The target is bacterial thioredoxin.

Target sequence: MAESANVITLTDDNFEDEVIGADQPVLVDFWATWCGPCRQIAPIVEELADEYEGQAKIGKVDVDENPQTAQEYGVRSIPTLLFFKDGEAKEQVVGAAGKQPLKENLEALLGQPA

Starting minibinder sequence: SVEEFLRYVEELERYLEEVRGEEPDNFYLMRAAARLIDELENRRYSRETRERLKRLLRELIREIRKEDPGAAAELAAELEELER

Folding the sequences together gives this model.
């Protein structure tokens, strides 16, 4: 299984630059290797990364490897998807979600006027 | 090994006793539940041990439900499959 080149590996060290400093909306997928439902949504996250290339950034945070980021955003369960714009978390989806709800959240952020 | 896993089970049981009335680490609970399900699906244990693991899994699900009802429901469904 190949990881999409468009999915950013987010860490405690790069989260600020890649997400908070981003000029585009960012979808952040909090996951862990032991999480079955996280594996179920991984293909959807990859599809969105390819589909929104150049419009939105898509990244993943492994909560076992990056506890500071999970703690900072109050992520206590996985999968959890956070939607960022202008350095702020705007929406949260907890649990395995289908592609359409995630796409709707991204489209809402893309449609917001400057 | 089986011995390492059963020691892990003892530690998990102790943890659940200690966090009674406090907020447990939900990631730890979820990881533990995933580990118990994996062991029950992929390894043979005595009936007595399987029942011990299932009771422990039910306890984990109860604690997880306090934080994430959806995750608890999914785990409960997996436990039902194991009981069939």
């Amino acid at each position: 299984m190949a990881e999409s080149a468009n999915v950013i590996t987010l860490t405690d060290d790069n989260f600020e630059d890649e997400v908070i400093g981003a000029d585009q909306p960012v979808l952040v997928d909090f996951w862990a290797t032991w999480c079955g439902p996280c594996r179920q949504i991984a293909p959807i996250v990859e599809e969105l990364a390819d589909e929104y290339e150049g419009q939105a950034k898509i990244g993943k945070v492994d909560v076992d490897e990056n506890p500071q980021t999970a703690q900072e955003y109050g992520v206590r369960s996985i999968p959890t998807l956070l939607f960022f714009k202008d350095g702020e978390a705007k929406e949260q989806v907890v649990g395995a979600a289908g592609k359409q709800p995630l796409k709707e959240n991204l489209e809402a952020l893309l449609g917001q006027p400057a | 090994s089986v011995e390492e896993f059963l020691r892990y089970v003892e530690e998990l049981e102790r943890y659940l006793e200690e966090v009674r009335g406090e907020e447990p680490d939900n990631f730890y609970l979820m990881r533990a539940a995933a580990r118990l399900i994996d062991e029950l699906e992929n390894r043979r244990y005595s009936r007595e041990t399987r029942e011990r693991l299932k009771r422990l899994l039910r306890e984990l699900i109860r604690e997880i439900r306090k934080e994430d009802p959806g995750a608890a429901a999914e785990l409960a469904a997996e436990l039902e499959e194991l009981e069939r």

All structures and binding effects described here come from computation, not from measurement.

When R31E is introduced into the starting design, predicted binding to the target declines sharply. Arg31, on binder helix 2, lies against target Trp34 and forms a salt bridge with target Asp64. With glutamate there, the binder cannot be placed reliably. The likely cause is the charge reversal, which turns an attraction to Asp64 into a repulsion. The starting design remains the current lead.

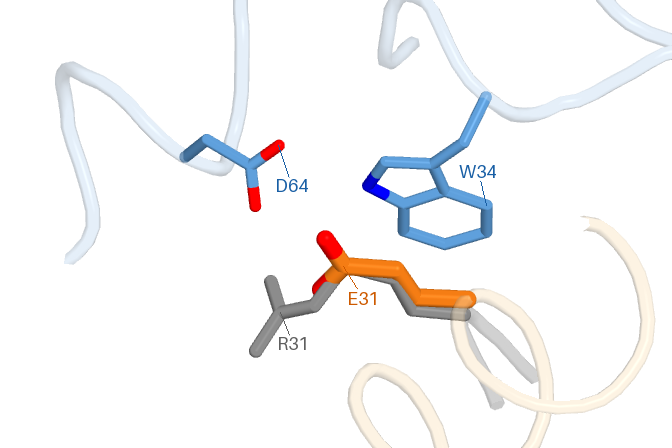
R31E beside target Trp34 and Asp64, with the old side chain in gray, the new one in orange and target residues in blue. In every panel, a dashed line is a polar contact in that particular model; a bond that most other predictions lack is treated as absent in the text.

What is modeled next is M30H, and it appears to impair binding severely. Met30, also on binder helix 2, rests against target Trp34 and Ser77, whereas the histidine variant has no dependable bound structure. Methionine is flexible and nonpolar, so a rigid, more polar ring may be unable to fill the same space.

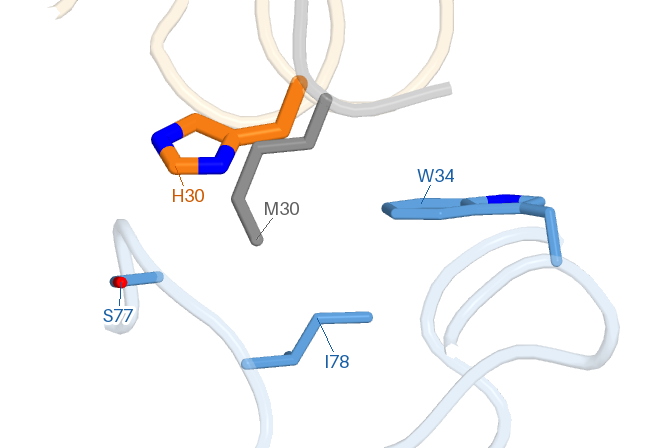
M30H with target Trp34, Ser77 and Ile78.

With R31M in place, computed binding is much weaker than for the current lead. Methionine resembles the long hydrocarbon stem of arginine and could in principle still cover target Trp34, but it has no charge to offer target Asp64. No convincing complex emerges, which suggests that nonpolar contact alone is insufficient here.

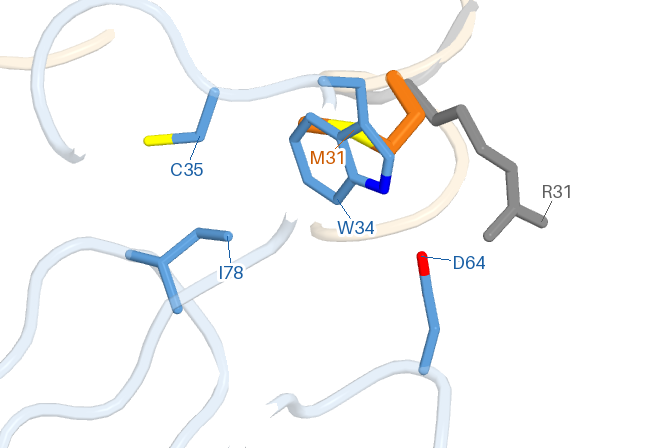
R31M laid onto the earlier design's pose, with target Trp34, Cys35, Asp64 and Ile78.

On this prediction, A71L would make binding far weaker. Ala71, on binder helix 4, only grazes target Ser77, and the placement of the leucine variant is uncertain. A light contact does not necessarily mean there is spare room: leucine may crowd either the target or the binder's own neighboring side chains.

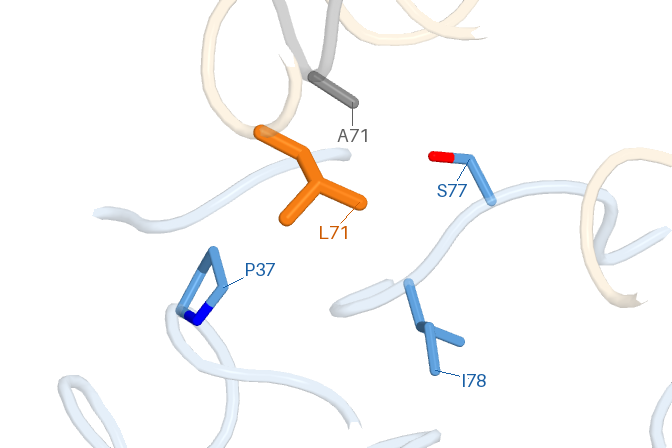
A71L with target Pro37, Ser77 and Ile78.

Benchmarked against the current lead, the D68V variant ranks lower for predicted binding. Asp68, in the loop between binder helices 3 and 4, touches target Ser77 and makes a hydrogen bond to it. A valine side chain cannot make that bond, which plausibly explains the decline, although the variant's own contacts are unresolved.

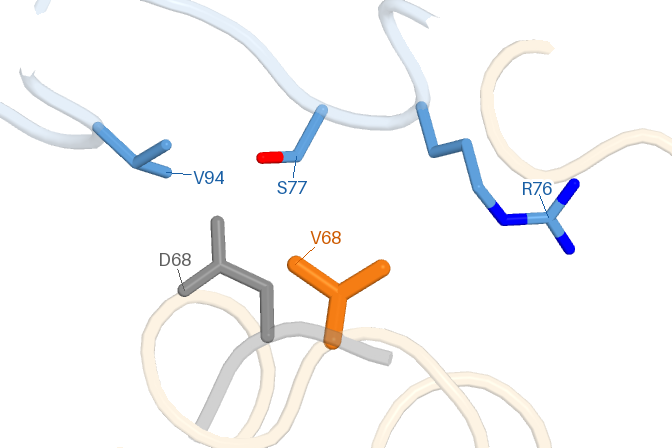
D68V with target Arg76, Ser77 and Val94.

When A34V is introduced into the current lead, modeled binding declines. Ala34 of binder helix 2 sets its methyl group against target Trp34, and the valine variant yields no trustworthy arrangement. Valine branches close to the backbone, so it may fit poorly against the indole ring, and it is also less suited to a helix than alanine.

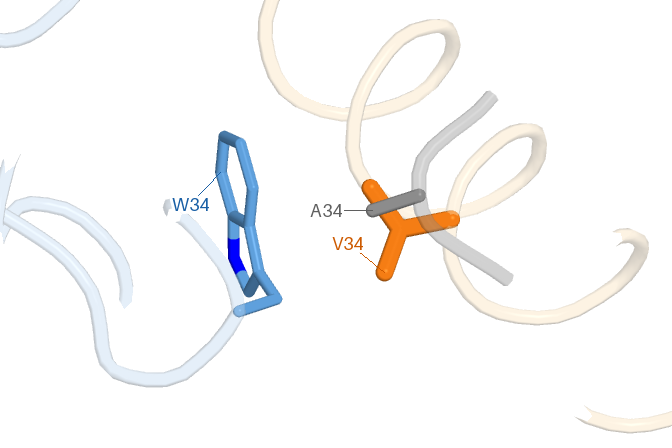
Binder replacement A34V beside target Trp34.

The replacement modeled in this case is D68S, and it appears to impair binding. Serine keeps this binder loop position polar, but it is shorter than aspartate and uncharged. The complex is too uncertain to show whether the hydrogen bond to target Ser77 survives. Together with the valine result, this suggests that the reach or charge of aspartate matters beyond simple polarity.

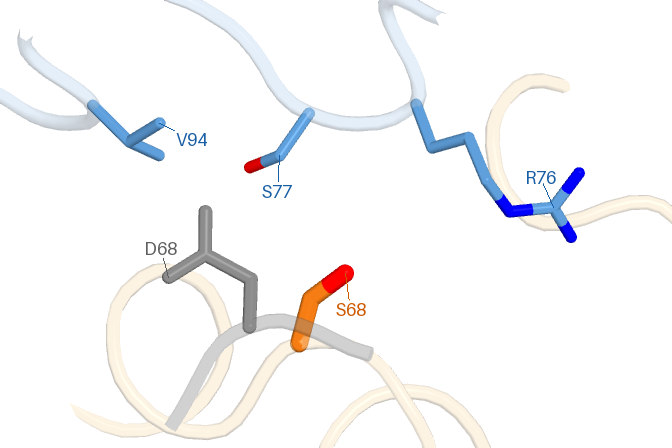
D68S with target Arg76, Ser77 and Val94.

With E23N in place, binding is expected to be weaker than for the current lead. Glu23, in the binder loop before helix 2, makes only glancing contact with target Arg76, and the asparagine variant has no well-defined docking. So slight a contact explains little, but charges attract over a distance, and removing an acid near Arg76 may cost some of that attraction.

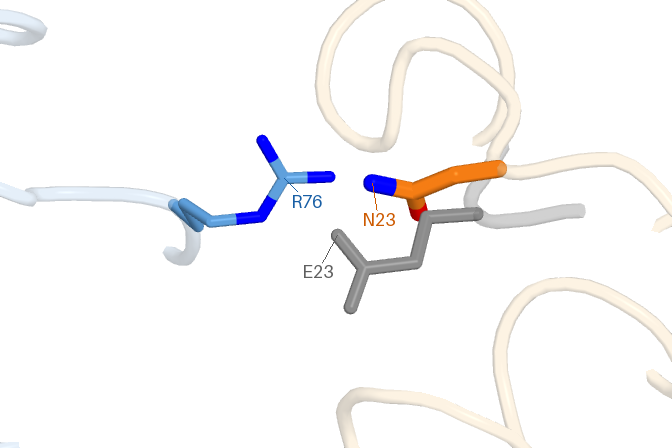
E23N beside target Arg76.

The prediction for F27E is that it would make binding much weaker. Phe27, on binder helix 2, nestles among target Val63, Ala70, Val75, Arg76, Ser77 and Ile78, a largely nonpolar patch. The glutamate variant finds no reliable position on the target. Burying a carboxylate here would probably strip it of water with little compensation.

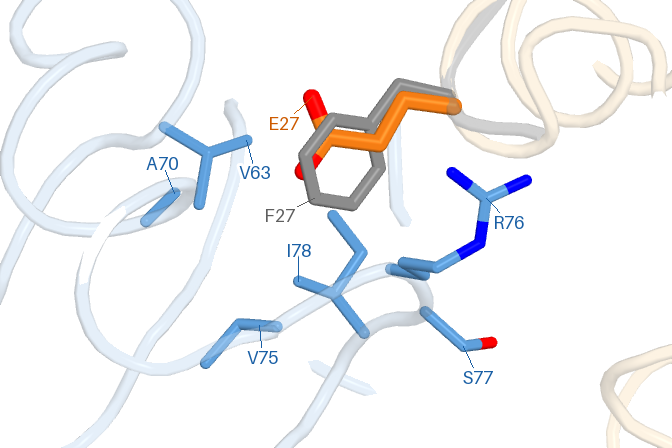
F27E laid onto the earlier design's pose, with target Val63, Ala70, Val75, Arg76, Ser77 and Ile78.

Compared with the current lead, the A34R variant ranks lower for computed binding. Arginine at binder position 34 still leans on target Trp34, as alanine does, but gains no new partner for its charge or length. Since valine also fares worse, a small side chain seems to suit this spot best.

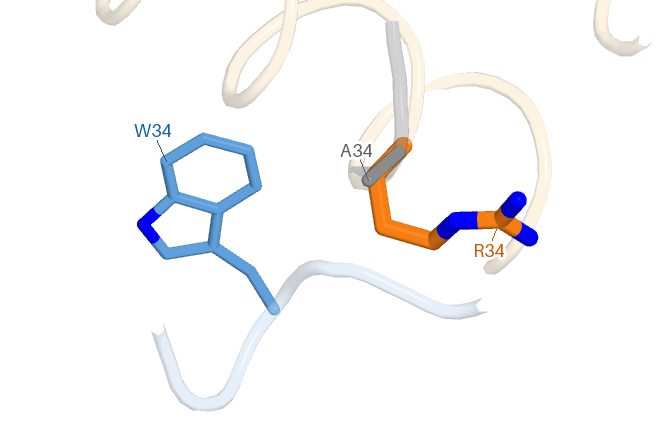
Binder replacement A34R beside target Trp34.

When P24W and R31T are introduced together, predicted binding falls steeply. In the current lead, binder loop residue Pro24 makes a backbone hydrogen bond to target Arg76, while Arg31 engages target Trp34 and Asp64. The variant's binding geometry is unclear. Threonine cannot form the salt bridge, and exchanging proline for tryptophan may reshape the loop. The earlier results at position 31 make R31T a suspect, but the two effects cannot be separated.

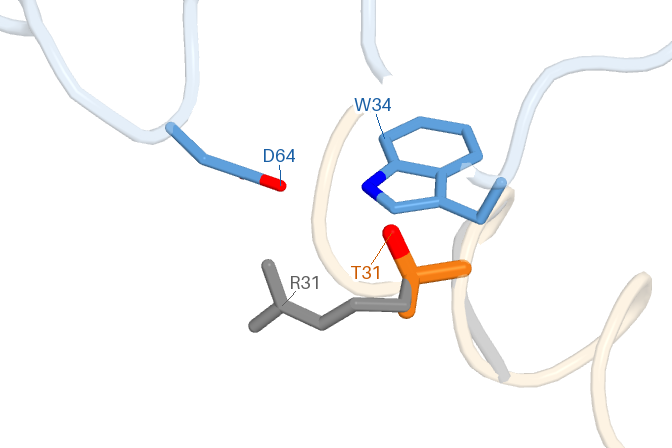
R31T laid onto the earlier design's pose, with target Trp34 and Asp64.

Here the model tests M30K, and it appears to impair binding greatly. Lysine is long and flexible like the binder's methionine, but it would bring a charge to the contact with target Trp34 and Ser77, and no credible complex results. Taken with histidine, it points to a need for nonpolar character at this position.

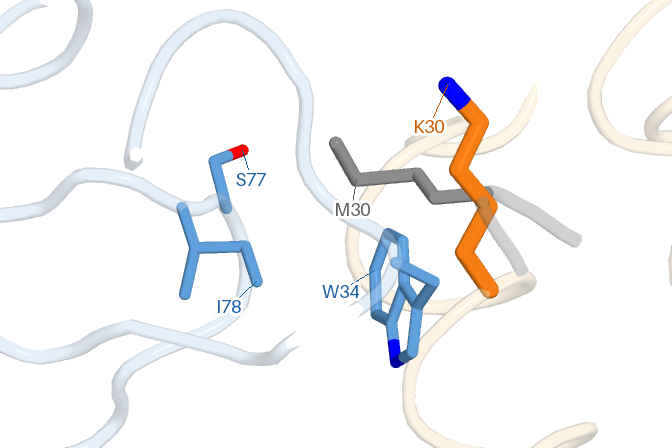
M30K with target Trp34, Ser77 and Ile78.

With L12V and E22K in place, predicted binding is stronger than for the current lead. Position 12 is on binder helix 1 and position 22 is in the following loop, and neither keeps up a contact with the target before or after the change. Their contacts therefore do not explain the gain. An indirect effect on the binder's packing or charge distribution is possible, and neither replacement can be credited alone. Both are carried forward in the new current lead.

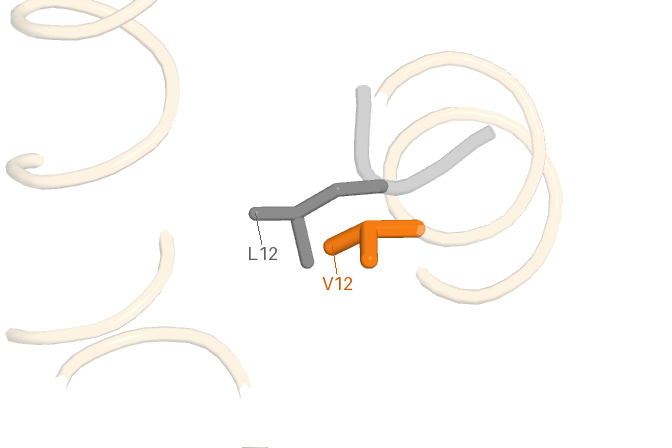
L12V, with no target residue close enough to be drawn.

On this prediction, E67D would make binding weaker. Glu67, on binder helix 3, both lies along target Arg76 and forms a salt bridge with it. Aspartate keeps the salt bridge but, being one methylene shorter, loses the packing. The length of the side chain thus seems to contribute alongside its charge, and Glu67 stays.

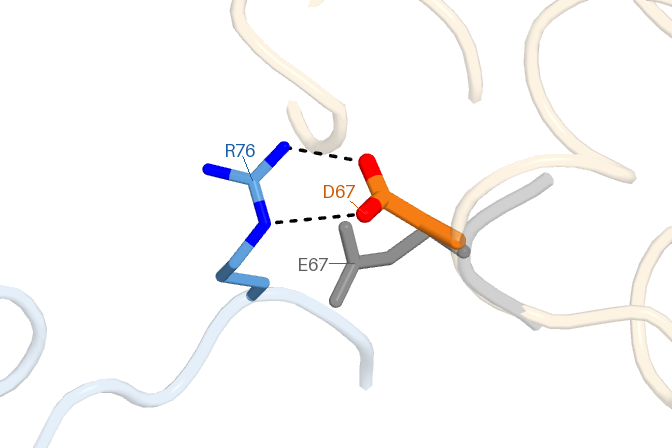
E67D beside target Arg76.

Set against the current lead, the variant carrying F27W and R31K ranks far lower for modeled binding. Both replacements are on binder helix 2, and their new contacts cannot be assigned with confidence. Tryptophan may be too bulky for the patch around target Val75 and Ile78 that holds phenylalanine. Lysine keeps a positive charge but lacks arginine's flat guanidinium group, which may matter beside target Trp34 and Asp64. Either or both could be responsible.

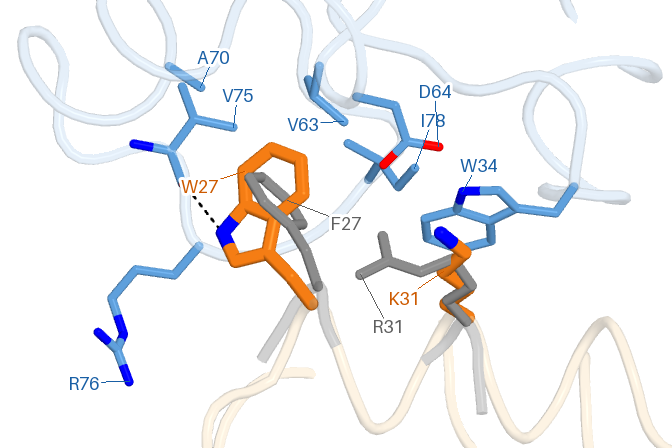
F27W and R31K with target Trp34, Val63, Asp64, Ala70, Val75, Arg76 and Ile78.

When E23R and D68E enter the current lead together, computed binding declines sharply. In this lead, binder Glu23 lies against target Arg76 and forms a salt bridge with it. Arginine keeps the contact but puts two positive charges close together. In the other binder loop, Glu68 touches target Arg76 and Ser77 but lacks the hydrogen bond that Asp68 makes to Ser77, and neighboring Glu67 no longer packs against Arg76. Repulsion and lost contacts probably both contribute, in unknown shares.

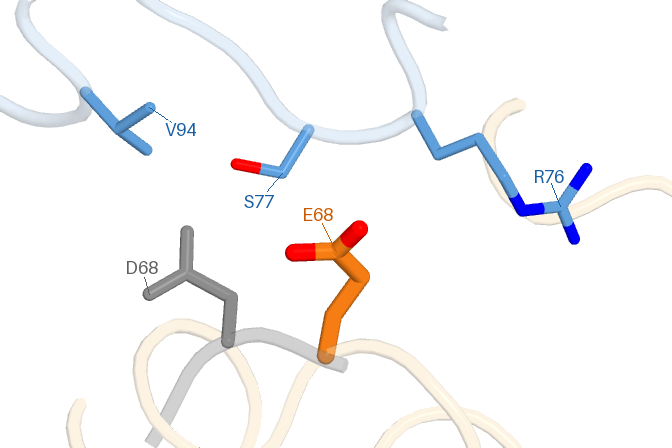
D68E with target Arg76, Ser77 and Val94.

What is modeled in this case is E74Y, and it appears to enhance binding. Glu74, on binder helix 4, scarcely reaches target Pro37, whereas tyrosine settles against both Gly36 and Pro37. Glycine leaves its backbone exposed and proline offers a nonpolar ring, a surface likely to suit an aromatic side chain. Elsewhere, binder Asn26 gains a hydrogen bond to target Ser77 and binder Met30 gains contact with target Ile78, suggesting a closer overall fit. E74Y joins the current lead.

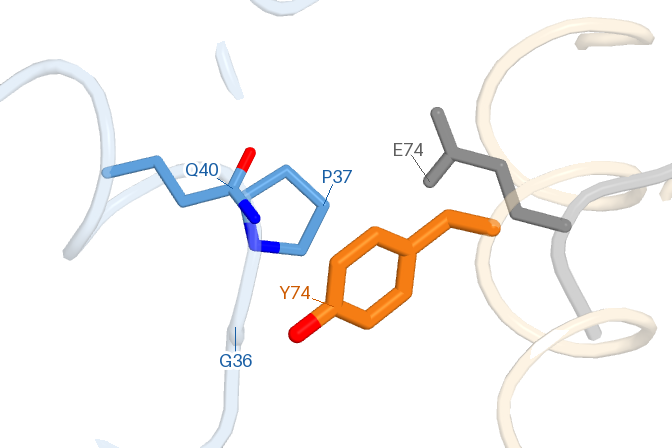
E74Y with target Gly36, Pro37 and Gln40.

With R31Q in place, predicted binding is far weaker than for the current lead. Glutamine at this binder position still rests on target Trp34, but the salt bridge to target Asp64 is gone. Because one interaction survives while the other disappears, this variant supports the inference that the charge pair is a major part of what Arg31 provides.

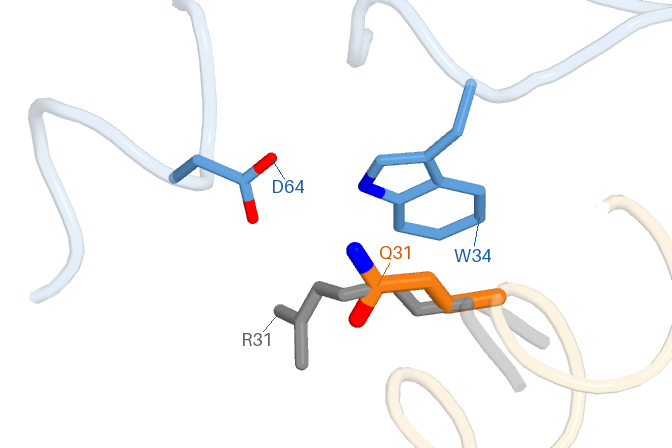
R31Q with target Trp34 and Asp64.

According to the prediction, F27L would make binding stronger. In the current lead, binder Phe27 contacts target Val63, Val75, Arg76, Ser77 and Ile78, while leucine keeps only Arg76, Ser77 and Ile78. The contacts alone do not account for the improvement. Leucine preserves the nonpolar character that glutamate removes, and its smaller size may let helix 2 sit more comfortably. F27L is carried forward.

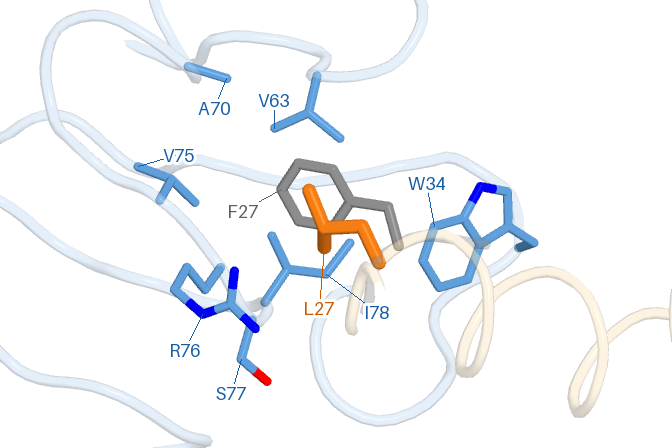
F27L with target Trp34, Val63, Ala70, Val75, Arg76, Ser77 and Ile78.

The best design overall combines L12V, E22K, F27L and E74Y. It ranks far above the starting design for predicted binding, and its interface is modeled with confidence.

Final sequence: SVEEFLRYVEEVERYLEEVRGKEPDNLYLMRAAARLIDELENRRYSRETRERLKRLLRELIREIRKEDPGAAAYLAAELEELER

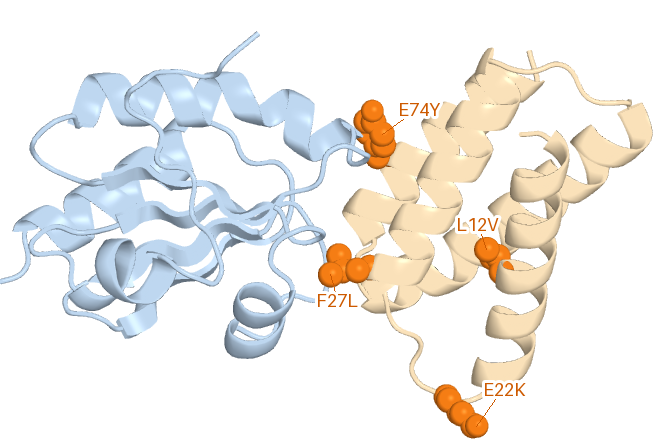
The whole final complex, with the target in pale blue, the binder in pale orange and the side chains that differ from the start as orange spheres.

The predictions favor a binder whose helix 2 presents nonpolar side chains to target Trp34 and to the target loop from Arg76 to Ile78. Among the residues tried, that means leucine at binder position 27, methionine at 30 and a small alanine at 34. Beside them they strongly favor Arg31, which covers target Trp34 and pairs with target Asp64. On helix 4, tyrosine at 74 extends the interface onto target Gly36 and Pro37.

Around target Arg76 and Ser77, the predictions favor acids of the appropriate length: glutamate at binder positions 23 and 67 for salt bridges to Arg76, and aspartate at 68 for a hydrogen bond to Ser77. Binder Pro24 adds a backbone hydrogen bond to Arg76, and binder Asn26 bonds to Ser77 and to the backbone of Arg76, although neither position is varied alone. Val12 and Lys22 are favored as a pair, without steady target contact.

The changes to avoid in the binder, on these predictions, are giving up Arg31, placing charged or polar side chains at 27 or 30, enlarging the alanines at 34 or 71, and neutralizing, reversing or resizing the acids that face target Arg76 and Ser77.